The target is translation initiation factor IF-1, a small bacterial protein that helps start protein synthesis on the ribosome. The binder is an antibody Fv, a heavy chain variable domain (H:) paired with a light chain variable domain (L:).

Target sequence: MSKKDVIELEGTIVEALPNAMFKVELENGHTILGHISGKMRMNYIKILPGDGVTVQISPYDLSRGRIVYRKKN

Starting design, heavy and light chains: VH: EVQLVESGGNLVQPGGSLRLSCEVSGFTLSSYAMSWVRQAPGQGLEWLSIIFATGKIKYAESVKDRFTISRPDSKNTLYLQMNSLRAEDTGTYFCARGMKNKVTSLDVWGQGTTVTVSS VL: DIQMTQSPSSLSASVGDRVTITCQASQDILLFLNWYQQKPGKAPKLLIYGASNLHTGVSSKFSGSGSGTHFTLTISSLQPEDIATYYCQQVFKLPTSFGGGTKVEIK

The predicted pose of the binder on its target:
């Protein structure tokens, strides 16, 4: 398995935190700390608890991720 | 300090029912995800069920519709109600606590209670 | 569902030997892999979480490595107190699942 870059996973926003951080629950029930991507900030994408999101995480650090996409209902 | 103690294991006939208890101390039960895991004699570990801190519940397919996990608010006790028991349900049943934010990574275990399903 | 295959199923080694146990996942699980030790007649004990993170209070003689589908647990110097069965567990998806175990004995 050749993995040098981030992996994308689906999650659900559980809680908004200070400094544009979010608690994201993955499908396995585990939670990570997510921050919104610069592109999403620049496009004024709002993220609320309950939203489905795509997060990029490193296969070598599962505790943090970058939120790159908000799933439309 | 942090402790889990299972009880209620017994000898039962096929088709019977049994309720297992897991009494906790040293932490707030409702703040953690809790799981039941069983081990048949001489065999490996099988995850059965989880109740999340939020109260959401999931079951392994092998026990869905026969087993019920519960956590009454007024008690420091996790339960597993087992109905329609079969010979293959024989084993040692552990309750286990999930780590914060890693809910299926089980950092505290009880010593287990033994269930035997036999004619 | 994700199957976990451990090898070997059992092994026998001498005191002081370096022991390596492997675990293979049926699909990519990134680093969502734990290791447990279970001594005879006792409950399992968490050793490693997230493939390589030593759980609090666990001896540094244990180390974990790997990602994706192939993982290893290493015991740097086997001692009599390490006689146990070792299990890997994937925590990538529900239902979570364990490997079949590796029984470690002293020659």

Everything here, structures and outcomes alike, was computed; nothing was measured in an assay. Residues are numbered sequentially along each chain, and those without a prefix belong to the target.

The starting design sat over target strand residues I7, L9, G29, H30, T31 and I57, and over the loop residues E27, N28, P59 and L62. From CDR-H3, H:N101 hydrogen-bonded to T31, while H:K102, H:V103 and H:T104 lay along G29 and H30. H:F52 rested against G29. On the light chain, L:L30, L:L31 and L:F32 covered a greasy patch that included I7, L26, P59, Y60 and L62. L:V91 and L:F92 both made backbone hydrogen bonds to N28, and the ring of L:F92 covered L9. Each variant below was built on the running best, and its edits were carried forward only if it came out ahead.

## Variant 1: H:S31D/H:N101G

This variant was less likely to bind than the starting design, by the model. H:S31, in CDR-H1, had no lasting contact to lose, and H:D31 could not be placed reliably. H:N101 had held T31 through both hydrogen bonds and packing, and H:G101 had no dependable position there. Glycine has no side chain to offer T31, which probably hurt, though the two edits were not separated. The starting design remained the running best.

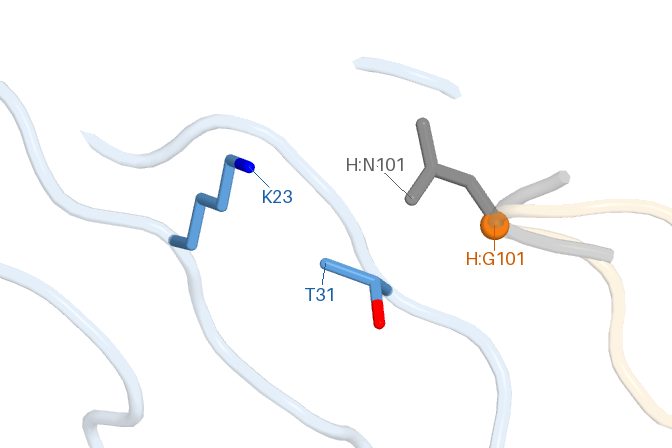
Close-up of H:N101G with target residues K23 and T31; the old side chain is gray, the new one orange and the target's residues blue. Dashes in these pictures mark polar contacts in a single prediction; a bond that most other predictions lack is treated as absent in the text.

## Variant 2: L:D28E/L:L94I

The pair was predicted to improve binding, and both edits were carried forward. L:E28, in CDR-L1, made no steady contact, just like the aspartate before it. In CDR-L3, L:L94 had only grazed N28, whereas L:I94 rested firmly against it. Nearby, L:L30 gained L62, and L:F32 exchanged L26 for H30. H:T104 lost its backbone hydrogen bond to H30. The firmer contact at N28 may have helped, but the gain belongs to the pair.

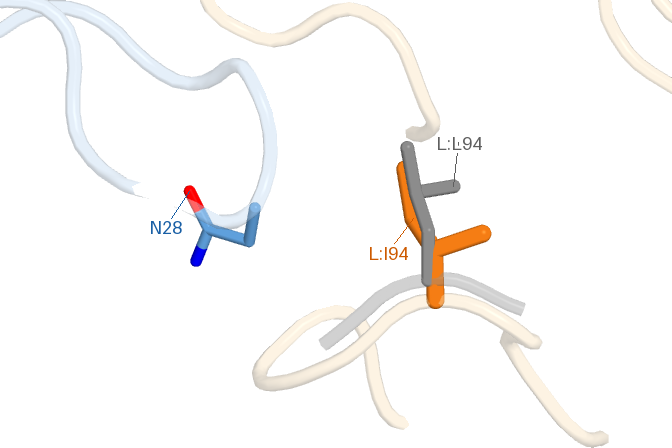
Close-up of L:L94I with target residue N28.

## Variant 3: H:S105V/L:F32H

This one came out behind the running best in the prediction. H:V105 touched H30 as lightly as H:S105 had. L:F32 had covered both H30 and L62, and L:H32 kept only L62. Histidine is smaller and more polar than phenylalanine, so it probably suited greasy L62 less well. H:F52 regained its contact with G29, but that did not make up the difference. The running best was unchanged.

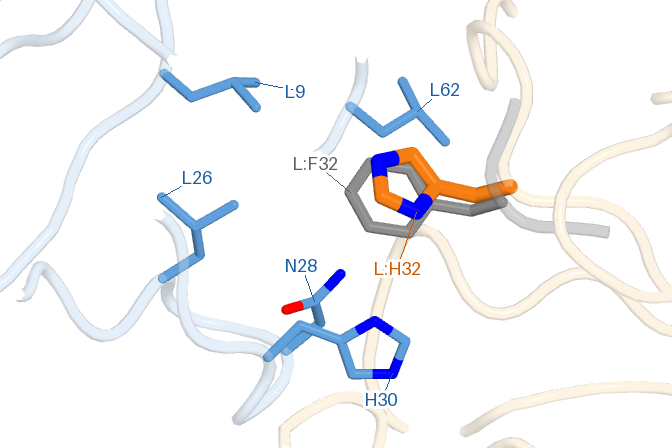
Close-up of L:F32H with target residues L9, L26, N28, H30 and L62.

## Variant 4: L:F32L/L:I94T

Here the edits were expected to reduce affinity by a large margin. Neither new side chain could be placed with confidence, so the model no longer supported L:F32's contacts with H30 and L62 or L:I94's with N28. Both replacements are smaller, and threonine is also more polar, so lost greasy surface is a likely cause. How the damage divided between them was not shown. Neither edit was kept.

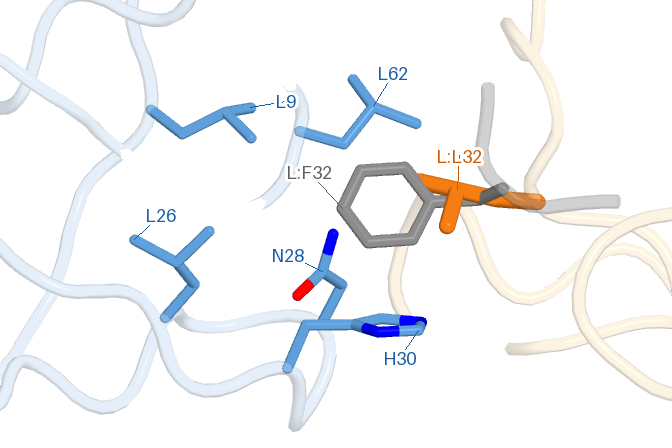
Close-up of L:F32L with target residues L9, L26, N28, H30 and L62.

## Variant 5: H:F52L/H:V103P

The prediction was essentially level with the running best, which stayed in place. H:F52, in CDR-H2, had by now only a slight touch on G29, and H:L52 had no steady contact at all. H:P103 still rested on G29, as H:V103 had. L:V91 lost its packing against H30. With so little changed at the edited positions, a flat result is unsurprising, although two opposing effects could also have cancelled.

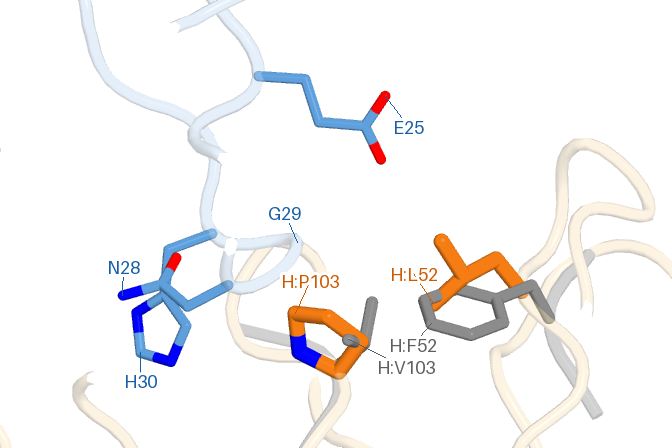
Close-up of H:V103P and H:F52L with target residues E25, N28, G29 and H30.

## Variant 6: L:L31R

This single edit was predicted to impair binding. L:L31 had nestled among P59, Y60 and L62. L:R31 still reached P59 and L62 but let go of Y60, while H:F52 picked up G29. Placing a positive charge in a mostly greasy pocket is the likeliest reason for the setback. Leucine was retained.

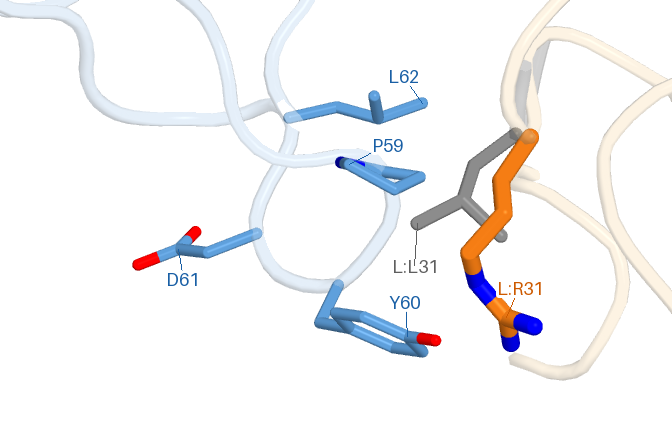
Close-up of L:L31R with target residues P59, Y60, D61 and L62.

## Variant 7: H:N101T/L:F92Q

By the model, this variant was less likely to bind than the running best. H:T101 preserved the backbone pairing with T31 and the packing against it. L:Q92 kept its backbone hydrogen bond to N28 but gave up L9, which L:F32 then touched instead. L:V91 lost its own backbone hydrogen bond to N28. Replacing an aromatic ring with a polar side chain over L9 is a plausible cause, but the threonine cannot be cleared. The running best stood.

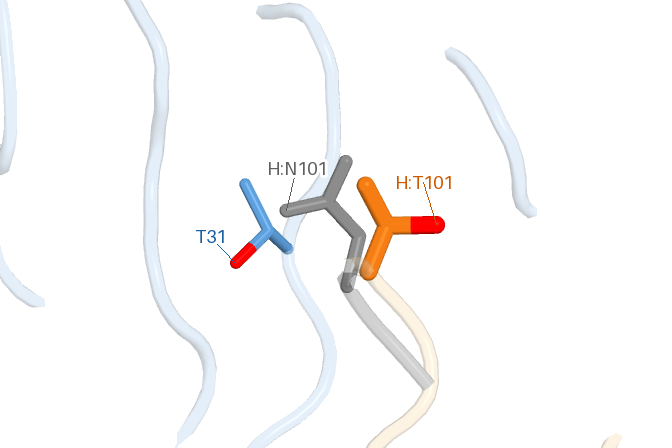
Close-up of H:N101T with target residue T31.

## Variant 8: L:F32L

Tested alone, this edit came out behind in the prediction. L:L32 stayed on L62 but lost H30, and L:L31 drifted off Y60; H:F52 gained G29. Leucine is greasy too, so what was missing was probably the size and aromatic character of phenylalanine. The result suggests that this edit contributed to the larger drop seen when it was joined with L:I94T. Phenylalanine stayed.

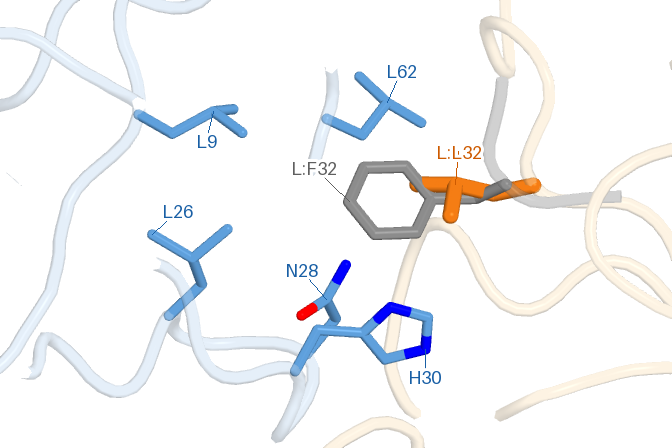
Close-up of L:F32L with target residues L9, L26, N28, H30 and L62.

## Variant 9: H:K102P/L:V91T

These edits were expected to enhance affinity, and together they became part of the running best. H:P102 rested on H30 as the lysine had. L:T91 kept the backbone hydrogen bond to N28 but lost the valine's packing on H30. The main change was next door: H:N101 gave up its backbone pairing with T31 and gained a hydrogen bond to H30, plus one from its side chain to the backbone of T31. Those new bonds may explain the gain, but not which edit produced it.

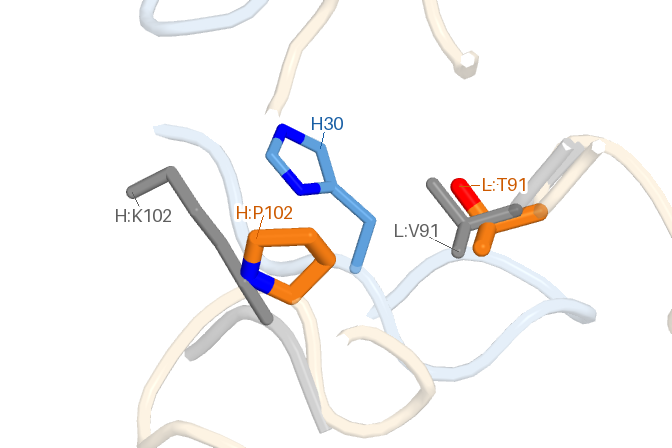
Close-up of L:V91T and H:K102P with target residue H30.

## Variant 10: L:F32I

This edit was predicted to impair binding severely. L:I32 only skimmed N28 and L62, where L:F32 had covered H30 and L62. The disturbance extended to the heavy chain: H:N101 lost its hydrogen bonds to H30 and the T31 backbone, along with its packing on T31. H:F52 gained N28. As with leucine, a smaller side chain without an aromatic ring probably filled the site poorly. The edit was dropped.

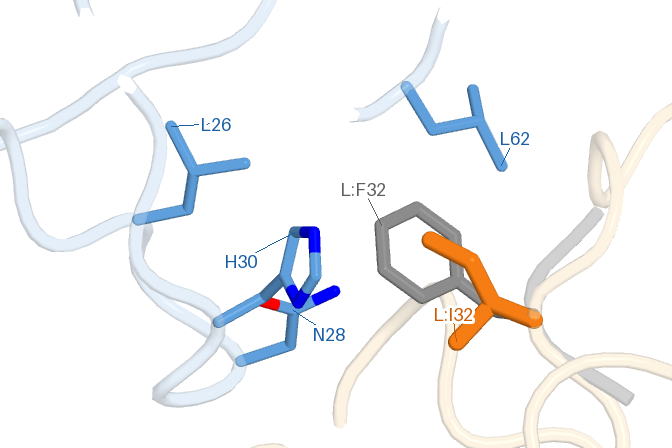
Close-up of L:F32I with target residues L26, N28, H30 and L62.

## Variant 11: H:S31D/H:N101G

The first pair of edits, now made on a different running best, came out far behind in the prediction. H:D31 again had no steady contact. H:G101 merely brushed H30 and T31, where H:N101 had hydrogen-bonded to both. The whole pose shifted, costing L:L30 its contacts with P59 and L62 and L:L31 its contact with Y60. The missing side chain at H:101 is the likelier culprit, though H:S31D was never tested alone. The running best did not change.

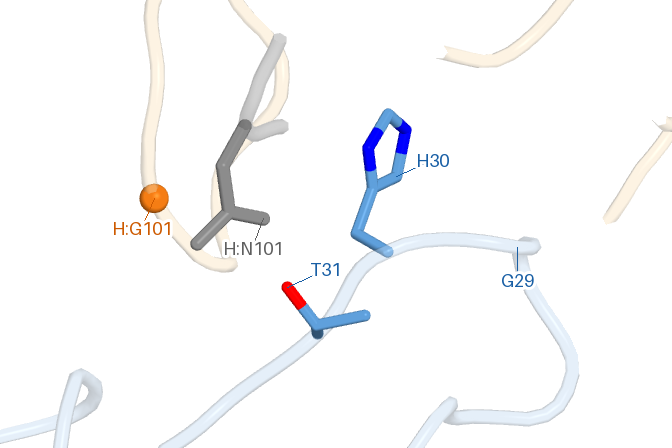
Close-up of H:N101G with target residues G29, H30 and T31.

## Variant 12: H:N101Q/L:L31F

By the model, this variant was much less likely to bind. H:Q101 kept its side-chain bond to the T31 backbone and added another hydrogen bond to T31, but it lost H30 entirely. L:F31 held P59 and L62 and lost Y60. Glutamine is longer than asparagine and may have overreached H30; the bulkier phenylalanine may also have fitted badly. Both original residues were kept.

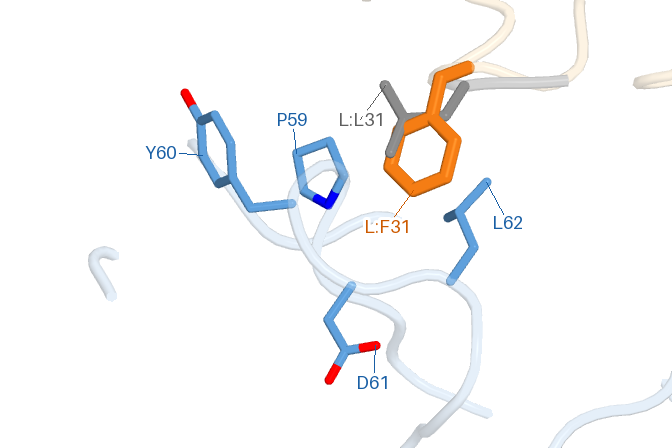
Close-up of L:L31F with target residues P59, Y60, D61 and L62.

## Variant 13: H:N101D

This lone edit was predicted to improve binding and was carried forward. H:D101 kept the hydrogen bonds to H30 and the T31 backbone, losing only the packing on T31. Around it, H:P102 moved against N28, H:V103 paired backbone to backbone with N28 instead of packing on G29, and L:I94 gained a backbone hydrogen bond to E27. L:L31 let go of P59 and Y60. Aspartate is about asparagine's size but negatively charged, which probably suits H30, since histidine can carry a positive charge.

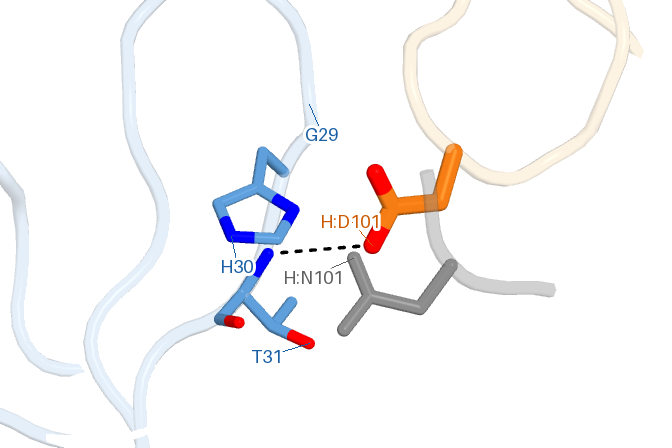
Close-up of H:N101D with target residues G29, H30 and T31.

## Variant 14: L:T91K

The edit was expected to reduce affinity sharply. L:T91 had given N28 a backbone hydrogen bond; L:K91 had no trustworthy position, and that bond was gone. A long, charged side chain was probably too much for a place that had held small residues. Threonine stayed.

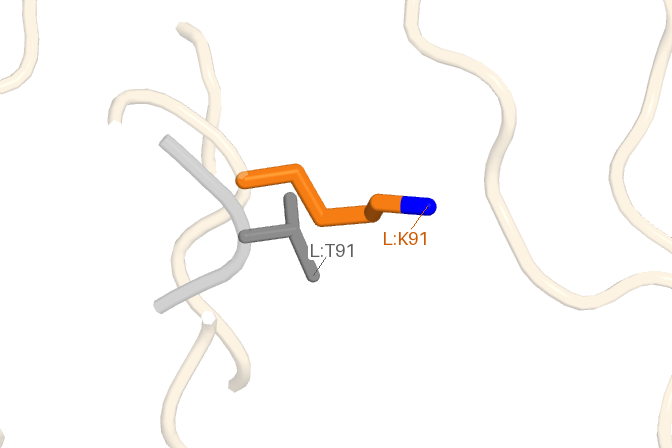
Close-up of L:T91K, with no target residue close enough to be drawn.

## Variant 15: L:K93L/L:I94L

This pair fell behind the running best in the prediction. L:L93 touched E27 as faintly as the lysine had. L:L94 packed against E27 but lost the backbone hydrogen bond that L:I94 had made to it. Removing a positive charge near the negative E27 may also have counted, but the two effects were not separated. Neither edit was adopted.

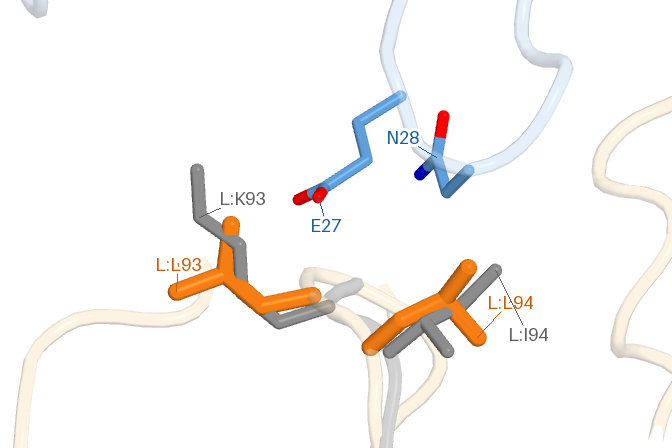
Close-up of L:I94L and L:K93L with target residues E27 and N28.

## Variant 16: H:D101G/H:P102K

The variant was less likely to bind than the running best, by the model. H:G101 lost the aspartate's hydrogen bonds to H30 and the T31 backbone, leaving a backbone pairing with T31. H:K102 moved from N28 to H30. H:V103 returned to G29 and L:L31 to P59 and Y60, but the bonds from H:V103 to N28 and from L:I94 to E27 disappeared. Loss of the charged side chain at H:101 probably mattered, with the lysine's share unknown. Aspartate and proline remained.

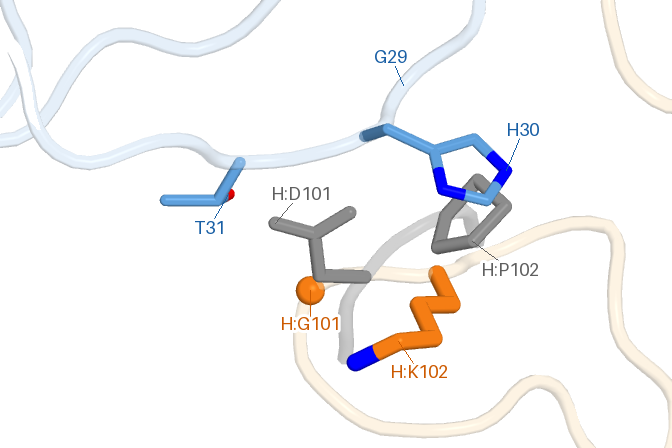
Close-up of H:D101G and H:P102K with target residues G29, H30 and T31, the old binder laid onto the new pose.

## Variant 17: L:F92W/L:K93G

Together these edits were predicted to impair binding badly. Neither L:W92 nor L:G93 settled into a reliable position, so the phenylalanine's cover over L9 and backbone bond to N28 were no longer supported. Tryptophan is aromatic but larger, and may simply have been too big; the glycine could have contributed as well. The running best held.

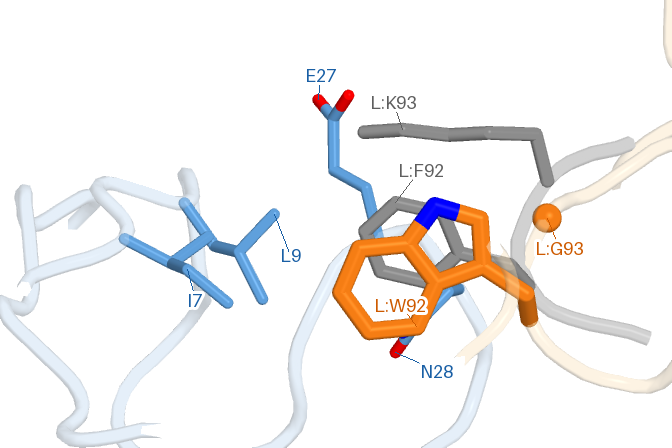
Close-up of L:F92W and L:K93G with target residues I7, L9, E27 and N28.

## Variant 18: L:L30I/L:F32M

This variant came out far behind in the prediction. Yet L:I30 still met I7, P59 and L62, and L:M32 still met H30 and L62, so the contacts at the edited positions do not explain the drop. The changes lay elsewhere: H:P102 left N28 for H30, H:V103 paired with G29 instead of N28, and L:T91 lost its backbone bond to N28. Methionine lacks an aromatic ring, which may be relevant. Both edits were discarded.

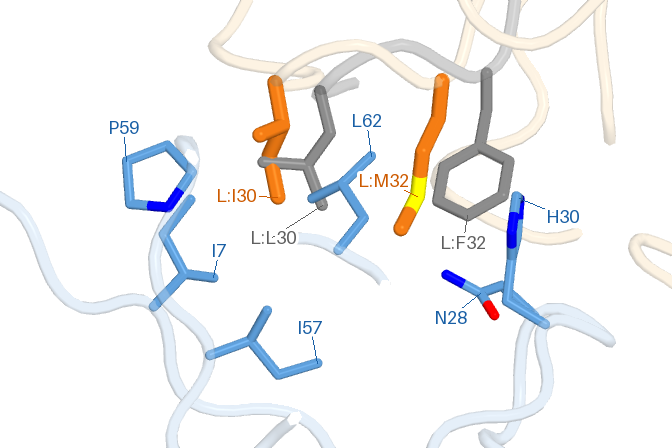
Close-up of L:L30I and L:F32M with target residues I7, N28, H30, I57, P59 and L62.

## The final design

The overall best was the design reached with H:N101D. It differs from the start by H:N101D, H:K102P, L:D28E, L:V91T and L:L94I, and is predicted to bind far better, with moderate confidence in its modelled interface.

Final design, heavy and light chains: VH: EVQLVESGGNLVQPGGSLRLSCEVSGFTLSSYAMSWVRQAPGQGLEWLSIIFATGKIKYAESVKDRFTISRPDSKNTLYLQMNSLRAEDTGTYFCARGMKDPVTSLDVWGQGTTVTVSS VL: DIQMTQSPSSLSASVGDRVTITCQASQEILLFLNWYQQKPGKAPKLLIYGASNLHTGVSSKFSGSGSGTHFTLTISSLQPEDIATYYCQQTFKIPTSFGGGTKVEIK

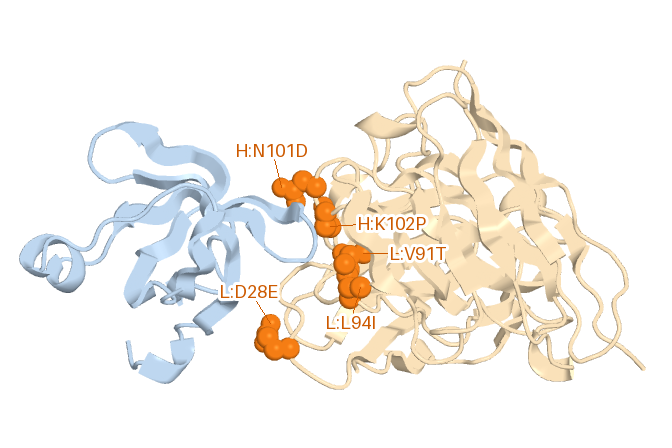
The whole final complex, with the target pale blue, the binder pale orange and the side chains that differ from the start shown as orange spheres.

## What this target wants from a binder

The predictions favor an aromatic anchor at L:32, facing H30 and L62. Phenylalanine outperformed leucine and isoleucine in single edits, and variants carrying histidine or methionine there also fell behind. Phenylalanine is favored at L:92 too, over L9, though glutamine and tryptophan were tried only alongside other edits.

At H:101, they favor a short, negatively charged side chain that reaches H30 and the T31 backbone. Aspartate beat asparagine directly; variants with glycine, threonine or glutamine lost ground, always with a second edit present.

L:31 should stay greasy: arginine alone did worse, and phenylalanine did worse in a pair. L:91 appears to want something small, and lysine there was costly. Isoleucine at L:94 and proline at H:102 belong to the best design, but each arrived with a partner, so their individual value is unproven. The same caution applies to glutamate at L:28. H:52 looks more forgiving, on the evidence of one paired variant.

Above all, the predictions advise against shrinking the L:32 ring, stripping the side chain from H:101, or putting a long charged residue at L:91. They also show that keeping a contact is not enough: several variants held on to their nearest target residues and still fell behind.